# An antibody Fv against a ketosteroid isomerase

The surface covered by the binder lay mainly across two helices of a ketosteroid isomerase from Actinomycetes and extended over a neighbouring loop toward the strands. Small and hydrophobic side chains occupied its middle, with polar and charged ones around the rim. All structures and outcomes described here were computed, and none was tested by experiment.

Target sequence: MDSSTTLAVAGKYADAVAAKDFGAVAALFTEDVVWHQPGDHRLAGAHVGGDAVARMLGAQLAATNGTLEITPTGPTMVNGALFTIPVHFSARRDGAEMAMAGVDVFRVENDRIAEVWLFSADQEAENAFWDAN

Starting Fv: VH: EVQLVQSGAEVKKPGSSVKVSCKASGYTVRLSGLHWVRQAPGQSLEWIGYIFAGFYLADYNQKFKNRATLTVDNPTNTAYMELSSLRSEDTAFYYCVNTHSLELYWGQGTLVTVSS VL: DIQLTQSPSTLSASVGDRVTITCRASESRSDFGKNQVTWFQQKPGKAPKLLMYANDKRASGVPSRFSGSGSGTEFTLTISSLQPDDFATYYCQQNLGFRFSFGQGTKVEVK

Predicted structure:
């Protein structure tokens, strides 16, 4: 996989996120996508396959009532089939809120996103956020 | 182009249910948020709920939570709104509304009349 | 949920008048984005029609006499020179996440 293909996929991802077009984001995943949600909370861990990822992301959207915001804080960076985006993210749910820096890392396969790793700057705060009532 | 075509007008008795369809073309309905909105004659717009089937999401205005059910049939690219325990106050035009980025596309509306 | 309040509720105007409609949101969502308001035009017996989105962007086919502005909790729709086709009811709309809120509407009617 050369960097030009990886950069093209990263551009589609960034555009979809900026537009809050979650359907376009989901369309970028392979059927066997793996999503690594960081931490030790009820949504943490590896989610394997497009259905499992959709259910996990749907649970995040439902819990935050659509208040989840993700904003790039620096340039997209590419290494072979991998791309990374430094971000700031925030969300609210009933009785809780979080806001912190993070890094999103993606592996591209066949012009689609095959694997995702999220990193959170304050993992204890994120754990508490997702496990709040 | 995005189009939403709804089922025809219905006349219902109090206590019954209605199921309004909304067939989408120009996009895949499960990959986008679809809202349902109603407008009683001479009244303002009232949000019923939304469904984003691709993420297993549905949520409702509290007023309708126990009576409304939103579903999507993927093979036919059609969304449905079912409202149970109908009352005369439910007489209204019912609209499906697609969200695509920041633009909203409306179905033509379905008049549901509830009378004895 | 965001509460949207429009003013005025009814507006009497003549062809050629400048018309301004205000939409006030109960809270602002500007932390990492902008509050964005959508405007719809509705004529009797018709579905609402998209007029403006993202505060100040005209939908396809909307004449340039329509403009929108605002930020935070205050948004306006302006018709610079009212035409006969513009007598209608106007609604503002906003999301909190996926939940819609609508203003109560502003009826623009002939004076």

Numbering is sequential along each chain, and residues given without a chain belong to the target. At the start, heavy-chain CDR-H2 covered F22, A26 and the helix from D51 to A62, while light-chain CDR-L3 reached F22, L61, N65 and G66. Each step was built on, and compared with, the current lead, the best design up to that point.

## CDR-H2 and the light-chain rim

Step 1 changed heavy-chain L to A at position 57 and H to R at 100, with light-chain D to G at 31 and F to S at 32. The leucine had lain against L61 and A62 and the phenylalanine against H88, while the histidine and aspartate only grazed D21 and R92, respectively. The calculation disfavored the variant and gave no reliable pose. Removing two hydrophobic contacts together may have cost too much.

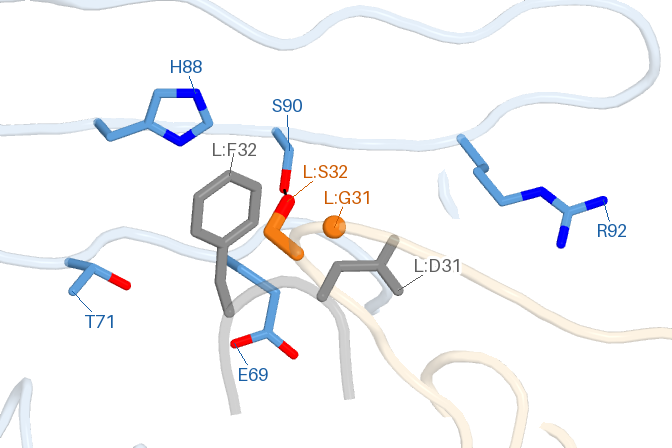
Light-chain F to S at 32 and D to G at 31 near target E69, H88 and R92, with old side chains gray, new ones orange and target residues blue. Only one of the repeated predictions is pictured each time, with dashes for its possible hydrogen bonds; some don't hold up in repeat predictions, and the text doesn't count them.

Step 2 changed heavy-chain F to Y at position 55, where the ring rested on F22, A26, A54, L57 and G58, with light-chain D to G at 31 (beside R92) and F to N at 32 (on H88). The result was a predicted gain, and it became the current lead. The tyrosine kept the ring's contacts, reached L61 and hydrogen-bonded to the F22 backbone, whereas the light-chain pair made little contact. A hydroxyl anchoring an already packed ring was the likeliest benefit, though it was not isolated.

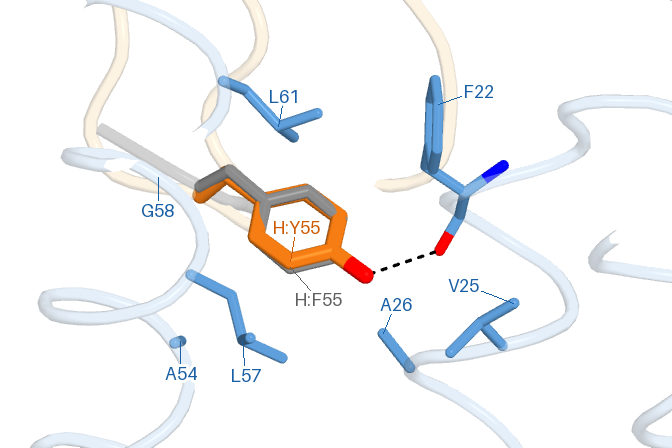
Heavy-chain F to Y at 55 among target F22, A26, A54, L57, G58 and L61.

## The helical face and the N65 loop

In step 3, heavy-chain Y to N at position 56 accompanied light-chain G to S at 97 and F to L at 98. The tyrosine had hydrogen-bonded to D51 and covered A54 and R55, the glycine had bonded to N65 backbone to backbone, and the phenylalanine had touched F22 and L61. A large predicted loss followed. No dependable pose emerged, perhaps because two contacting rings were lost at once.

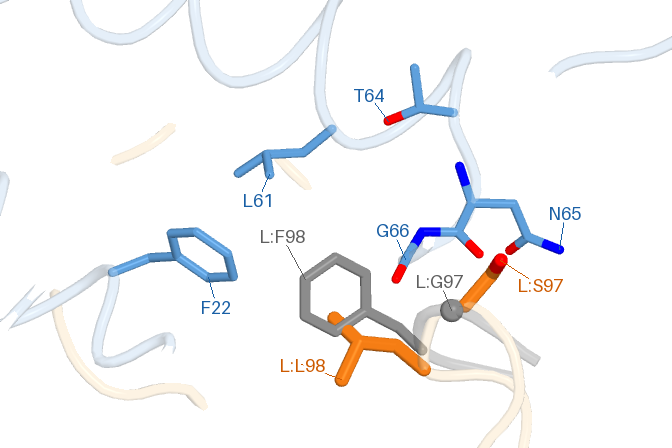
Light-chain F to L at 98 and G to S at 97, overlaid on the earlier pose by target F22, L61 and N65.

Step 4 changed heavy-chain Y to Q at position 56, the contact with D51, A54 and R55. It added light-chain N to T at 32, which brushed E69, and L to N at 96, whose backbone bonded to N65. The calculation strongly disfavored this set and could not place it confidently. Glutamine can hydrogen-bond, but probably could not replace the flat aromatic surface.

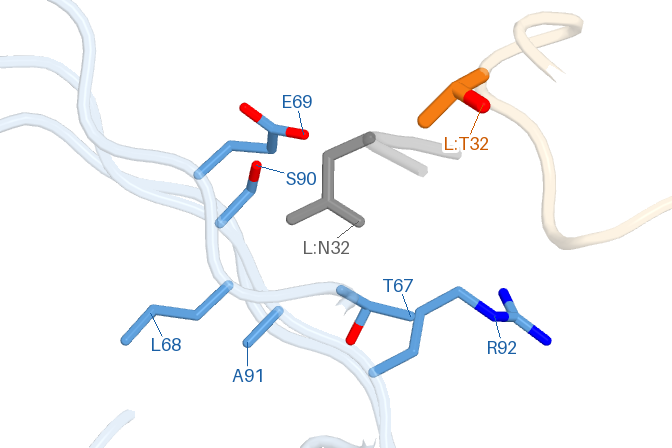
Light-chain N to T at 32, overlaid on the earlier pose near target T67, E69 and S90.

Step 5 paired heavy-chain L to A at position 57, which lay on G58, L61 and A62, with light-chain L to Y at 96, the backbone partner of N65. The predicted loss was large. With the pose uncertain, neither change could be singled out.

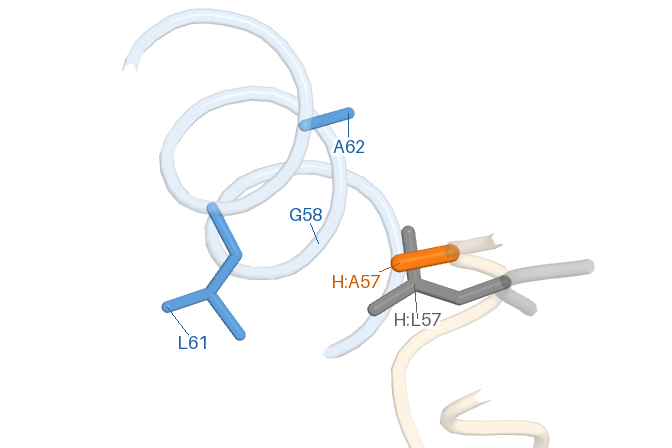
Heavy-chain L to A at 57 beside target G58, L61 and A62.

Step 6 enlarged three residues: heavy-chain F to W at position 52, over F22, and light-chain G to L at both 33, which had no steady contact, and 97, which bonded to N65. The variant was strongly disfavored by the calculation. Its pose was unresolved; crowding near F22 or altered loop shapes without the glycines were possible causes.

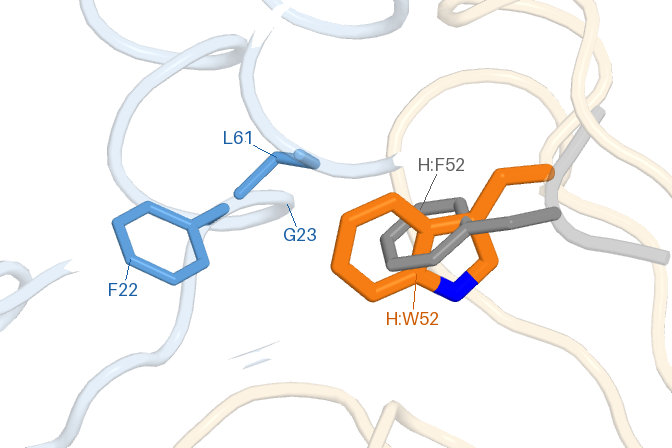
Heavy-chain F to W at 52 near target F22, G23 and L61.

Step 7 introduced light-chain N to K at position 32, at the fringe of E69, and F to R at 98, on F22 and L61. This brought a large predicted loss, with no trustworthy pose. A charged arginine was probably ill suited to that hydrophobic pair.

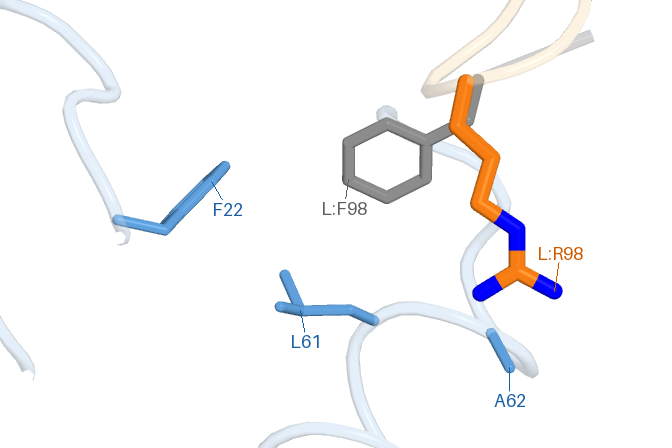
Light-chain F to R at 98, overlaid on the earlier pose by target F22, L61 and A62.

Step 8 combined heavy-chain G to V at position 54, which skimmed A54, with light-chain L to Y at 96, whose backbone bonded to N65. The calculation favored the pair, making it the current lead. The valine settled on A26 and the tyrosine on N65 and T67, although heavy-chain L57 left A62. Added packing at both edges plausibly helped. Since the same tyrosine featured in step 5, its value apparently depended on the accompanying changes.

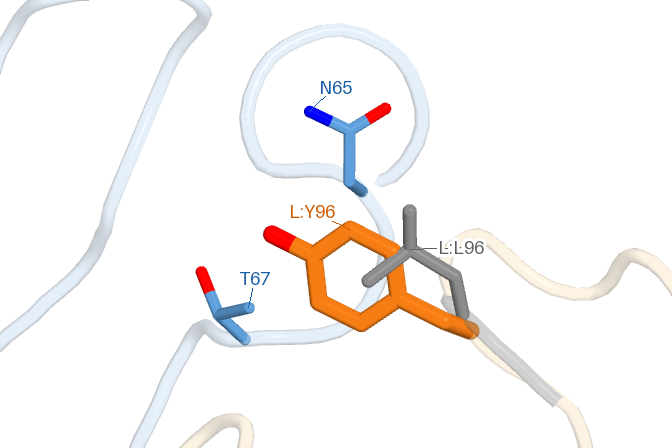
Light-chain L to Y at 96 beside target N65 and T67.

## The margins of the site and CDR-L1

Step 9 altered three residues without steady target contacts: heavy-chain V to L at position 29 and T to R at 99, and light-chain Q to F at 36. A predicted loss resulted. None of the replacements engaged the target. Some packing appeared at A62 and N65, but light-chain S30 and N32 lost hydrogen bonds to R92 and T67, respectively, suggesting an indirect disturbance of CDR-L1.

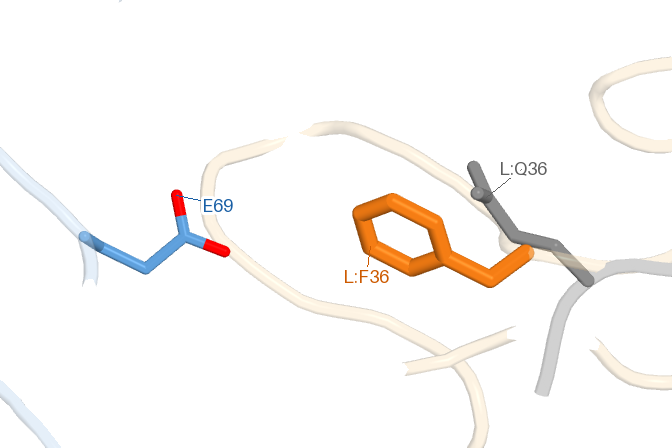
Light-chain Q to F at 36, shown with target E69.

Step 10 changed heavy-chain V to L at position 54 (on A26) and L to A at 57 (on G58 and L61), with light-chain S to Y at 30, whose backbone bonded to R92. The calculation strongly disfavored it. The pose shifted: the new tyrosine spread over S90, R92 and E97 to A99, and light-chain R29 formed a salt bridge with E69. The leucine still met A26, but heavy-chain F52 left G23 and heavy-chain Y55 left A26 and G58. Peripheral contacts seemingly did not repay a loosened centre.

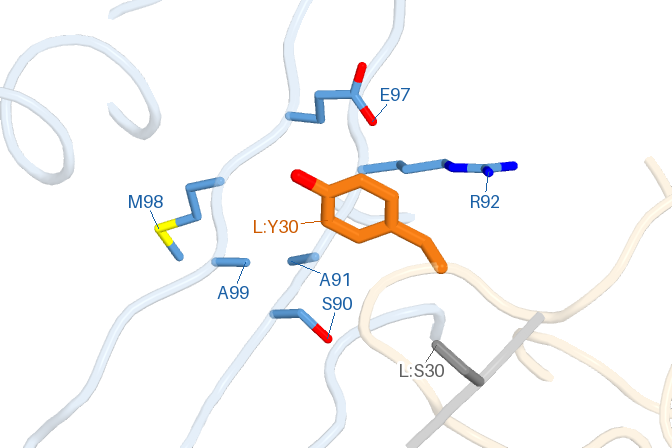
Light-chain S to Y at 30 near target S90, R92 and M98, with the old binder overlaid on the new pose.

## The aromatic contacts and their polar neighbours

Step 11 changed heavy-chain L to N at position 31 (on G23), F to Y at 52 (on F22 and G23) and Y to H at 55 (between the helices, bonded to F22). It also changed light-chain N to S at 32, by then hydrogen-bonded to T67 and S90. The outcome was a large predicted loss, without a credible pose. Greater polarity around F22 and G23 may have undermined the hydrophobic contact.

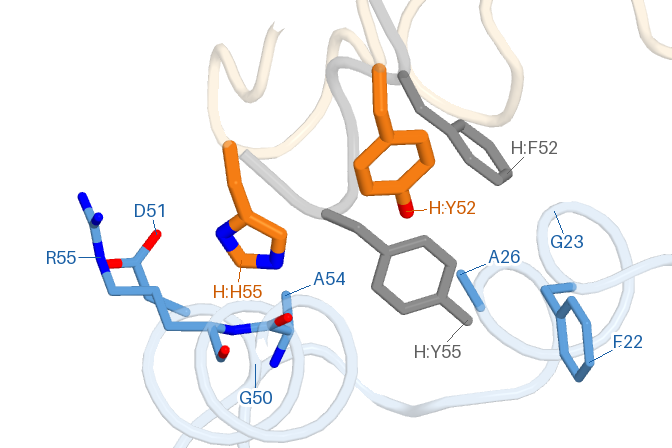
Heavy-chain Y to H at 55 and F to Y at 52, overlaid on the earlier pose near target F22, G23, A26 and A54.

Step 12 made heavy-chain changes of F to Q at position 52, over F22 and G23, and Y to F at 56, bonded to D51. These were heavily disfavored by the calculation. The glutamine scarcely reached its neighbours, and the phenylalanine kept the packing but lost the hydrogen bond. Either deficit could have mattered, as could CDR-L1 bonds lost at R92 and T67.

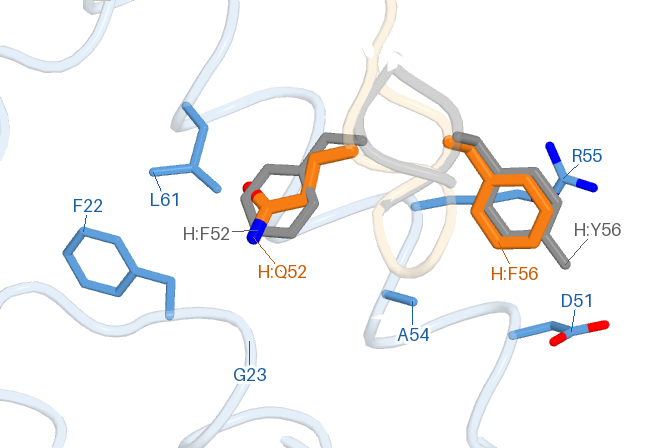
Heavy-chain Y to F at 56 and F to Q at 52 with target F22, G23, D51 and R55.

Step 13 joined heavy-chain Y to Q at position 56, on D51, A54 and R55, with light-chain N to I at 32, bonded to T67 and S90. Another large loss was predicted. The glutamine retained only R55, the isoleucine merely grazed T67 and E69, and light-chain G97 lost its bond to N65. The forfeited hydrogen bonds offered a likely explanation.

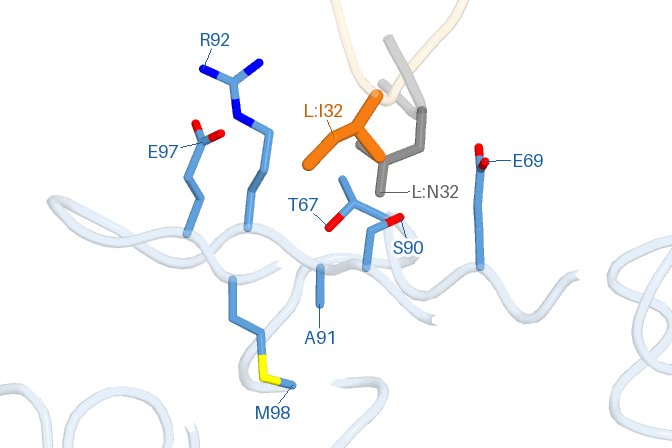
Light-chain N to I at 32 near target T67, E69 and S90.

Step 14 changed light-chain N to D at position 32 (bonded to T67 and S90), Y to G at 96 (on N65 and T67), G to R at 97 (bonded to N65) and F to W at 98 (on L61 and G66). The calculation disfavored the combination. The arginine took over the packing that the glycine could not supply, and the tryptophan covered F22, L61 and G66. However, hydrogen bonds were lost and the aspartate sat near E69, where repulsion was likely.

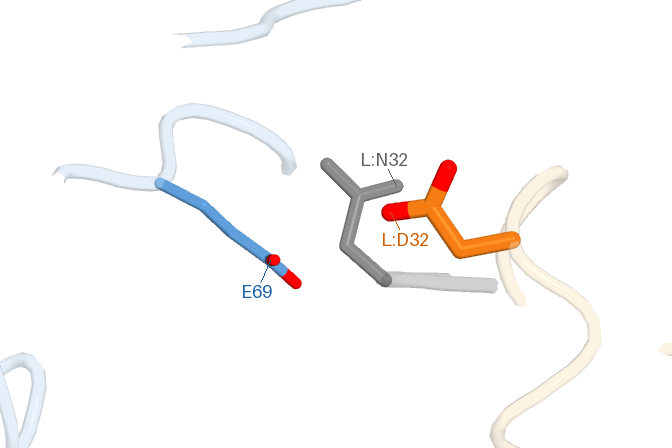
Light-chain N to D at 32 beside target E69, with the old binder overlaid on the new pose.

## The region around A19 and K20

Step 15 revisited heavy-chain T to R at position 99 and light-chain Q to F at 36, adding light-chain R to I at 29 and K to Y at 34. None of the old residues had steady target contacts. A predicted gain made this the current lead. The arginine hydrogen-bonded to the A19 and K20 backbone, the tyrosine covered A18 and A19, and the phenylalanine met A19 and K20; the isoleucine made no steady contact. Light-chain E27 formed a salt bridge with R92, although the hold on L61 and T67 loosened. The two repeated changes had reached nothing in step 9, so this new patch probably depended on the combination.

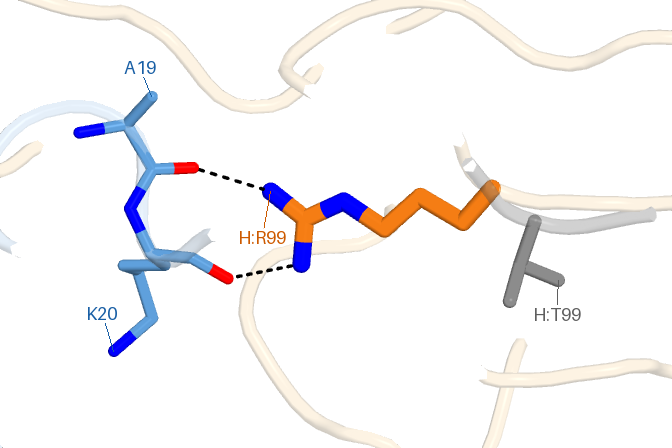
Heavy-chain T to R at 99 beside target A19 and K20.

Step 16 changed heavy-chain F to W at position 52 (on F22 and G23), L to F at 57 (on G58) and R to I at 99 (bonded to A19 and K20). It also changed light-chain Y to D at 96, where the ring now lay among K20, T67, E69 and R92 and bonded to E69. The predicted loss was large. Both new rings packed against the target, but the isoleucine disengaged and light-chain F98 lost its bonds to N65. The aspartate paired with K20 yet approached E69, probably a poor exchange for the tyrosine.

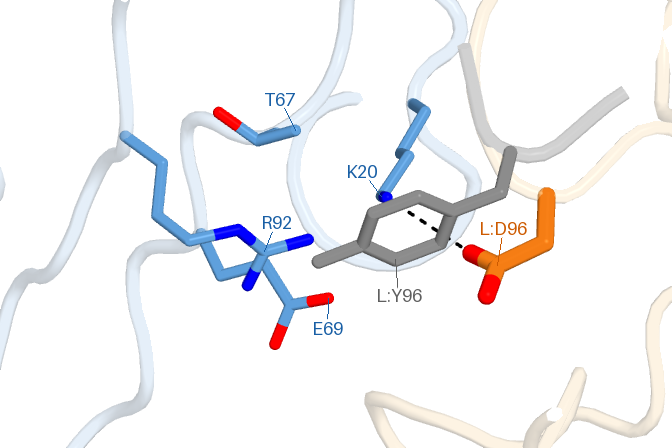
Light-chain Y to D at 96 among target K20, T67, E69 and R92.

Step 17 made heavy-chain changes of G to E at position 33 and A to P at 53, neither previously in steady contact, and L to A at 57, which touched G58. The calculation favored this variant, and it became the current lead. The glutamate grazed K20, the alanine brushed G58 and A62, and the proline stayed clear. Heavy-chain Y56 gained a hydrogen bond to R55, while some contacts at A19 and K20 disappeared. These contacts did not clearly explain the gain. Proline may have stiffened CDR-H2, and the leucine, already off L61, may have become dispensable.

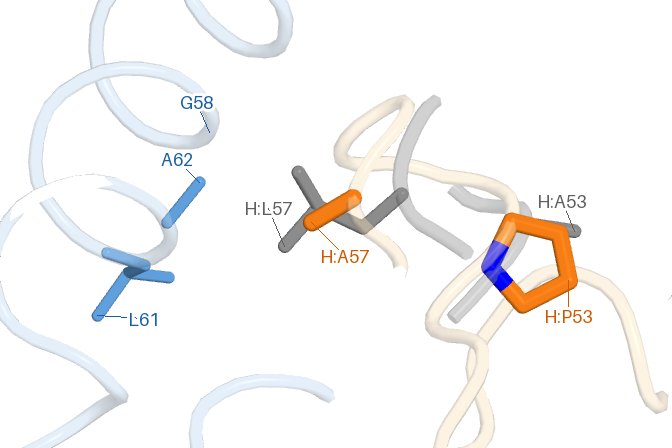
Heavy-chain L to A at 57 and A to P at 53 near target G58, L61 and A62.

## The interface as a whole

The design from step 17 was the best overall, with a confidently modelled interface and a large predicted gain over the start. It carried the changes from steps 2, 8, 15 and 17.

Final Fv: VH: EVQLVQSGAEVKKPGSSVKVSCKASGYTVRLSELHWVRQAPGQSLEWIGYIFPVYYAADYNQKFKNRATLTVDNPTNTAYMELSSLRSEDTAFYYCVNRHSLELYWGQGTLVTVSS VL: DIQLTQSPSTLSASVGDRVTITCRASESISGNGYNFVTWFQQKPGKAPKLLMYANDKRASGVPSRFSGSGSGTEFTLTISSLQPDDFATYYCQQNYGFRFSFGQGTKVEVK

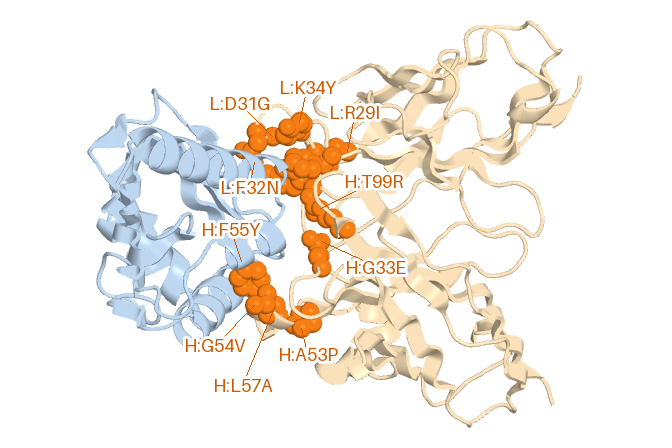
The final complex, with the target pale blue, the binder pale orange and side chains differing from the start as orange spheres.

Because changes always came in groups, preferences at single positions remained inferences. The predictions favored an aromatic centre around F22 and L61, supplied by heavy-chain F52, heavy-chain Y55 and light-chain F98, with heavy-chain V54 on A26. Tyrosine suited sites offering both packing and a hydrogen bond: heavy-chain 55 at the F22 backbone, heavy-chain 56 at D51 and R55, and light-chain 96 at E69 and R92.

Around that centre, the calculation favored covering A18 to K20 with light-chain Y34 and F36, and bonding to the A19 backbone through heavy-chain R99. It also favored a neutral amide at light-chain 32, finally bonded to A18 and T71, and retained glycine at light-chain 97. Heavy-chain 57 tolerated alanine only in one setting. The predictions argued against replacing heavy-chain F52 or Y56, putting charge against F22 and L61, placing aspartate beside E69, or gaining rim contacts at the expense of the aromatic centre.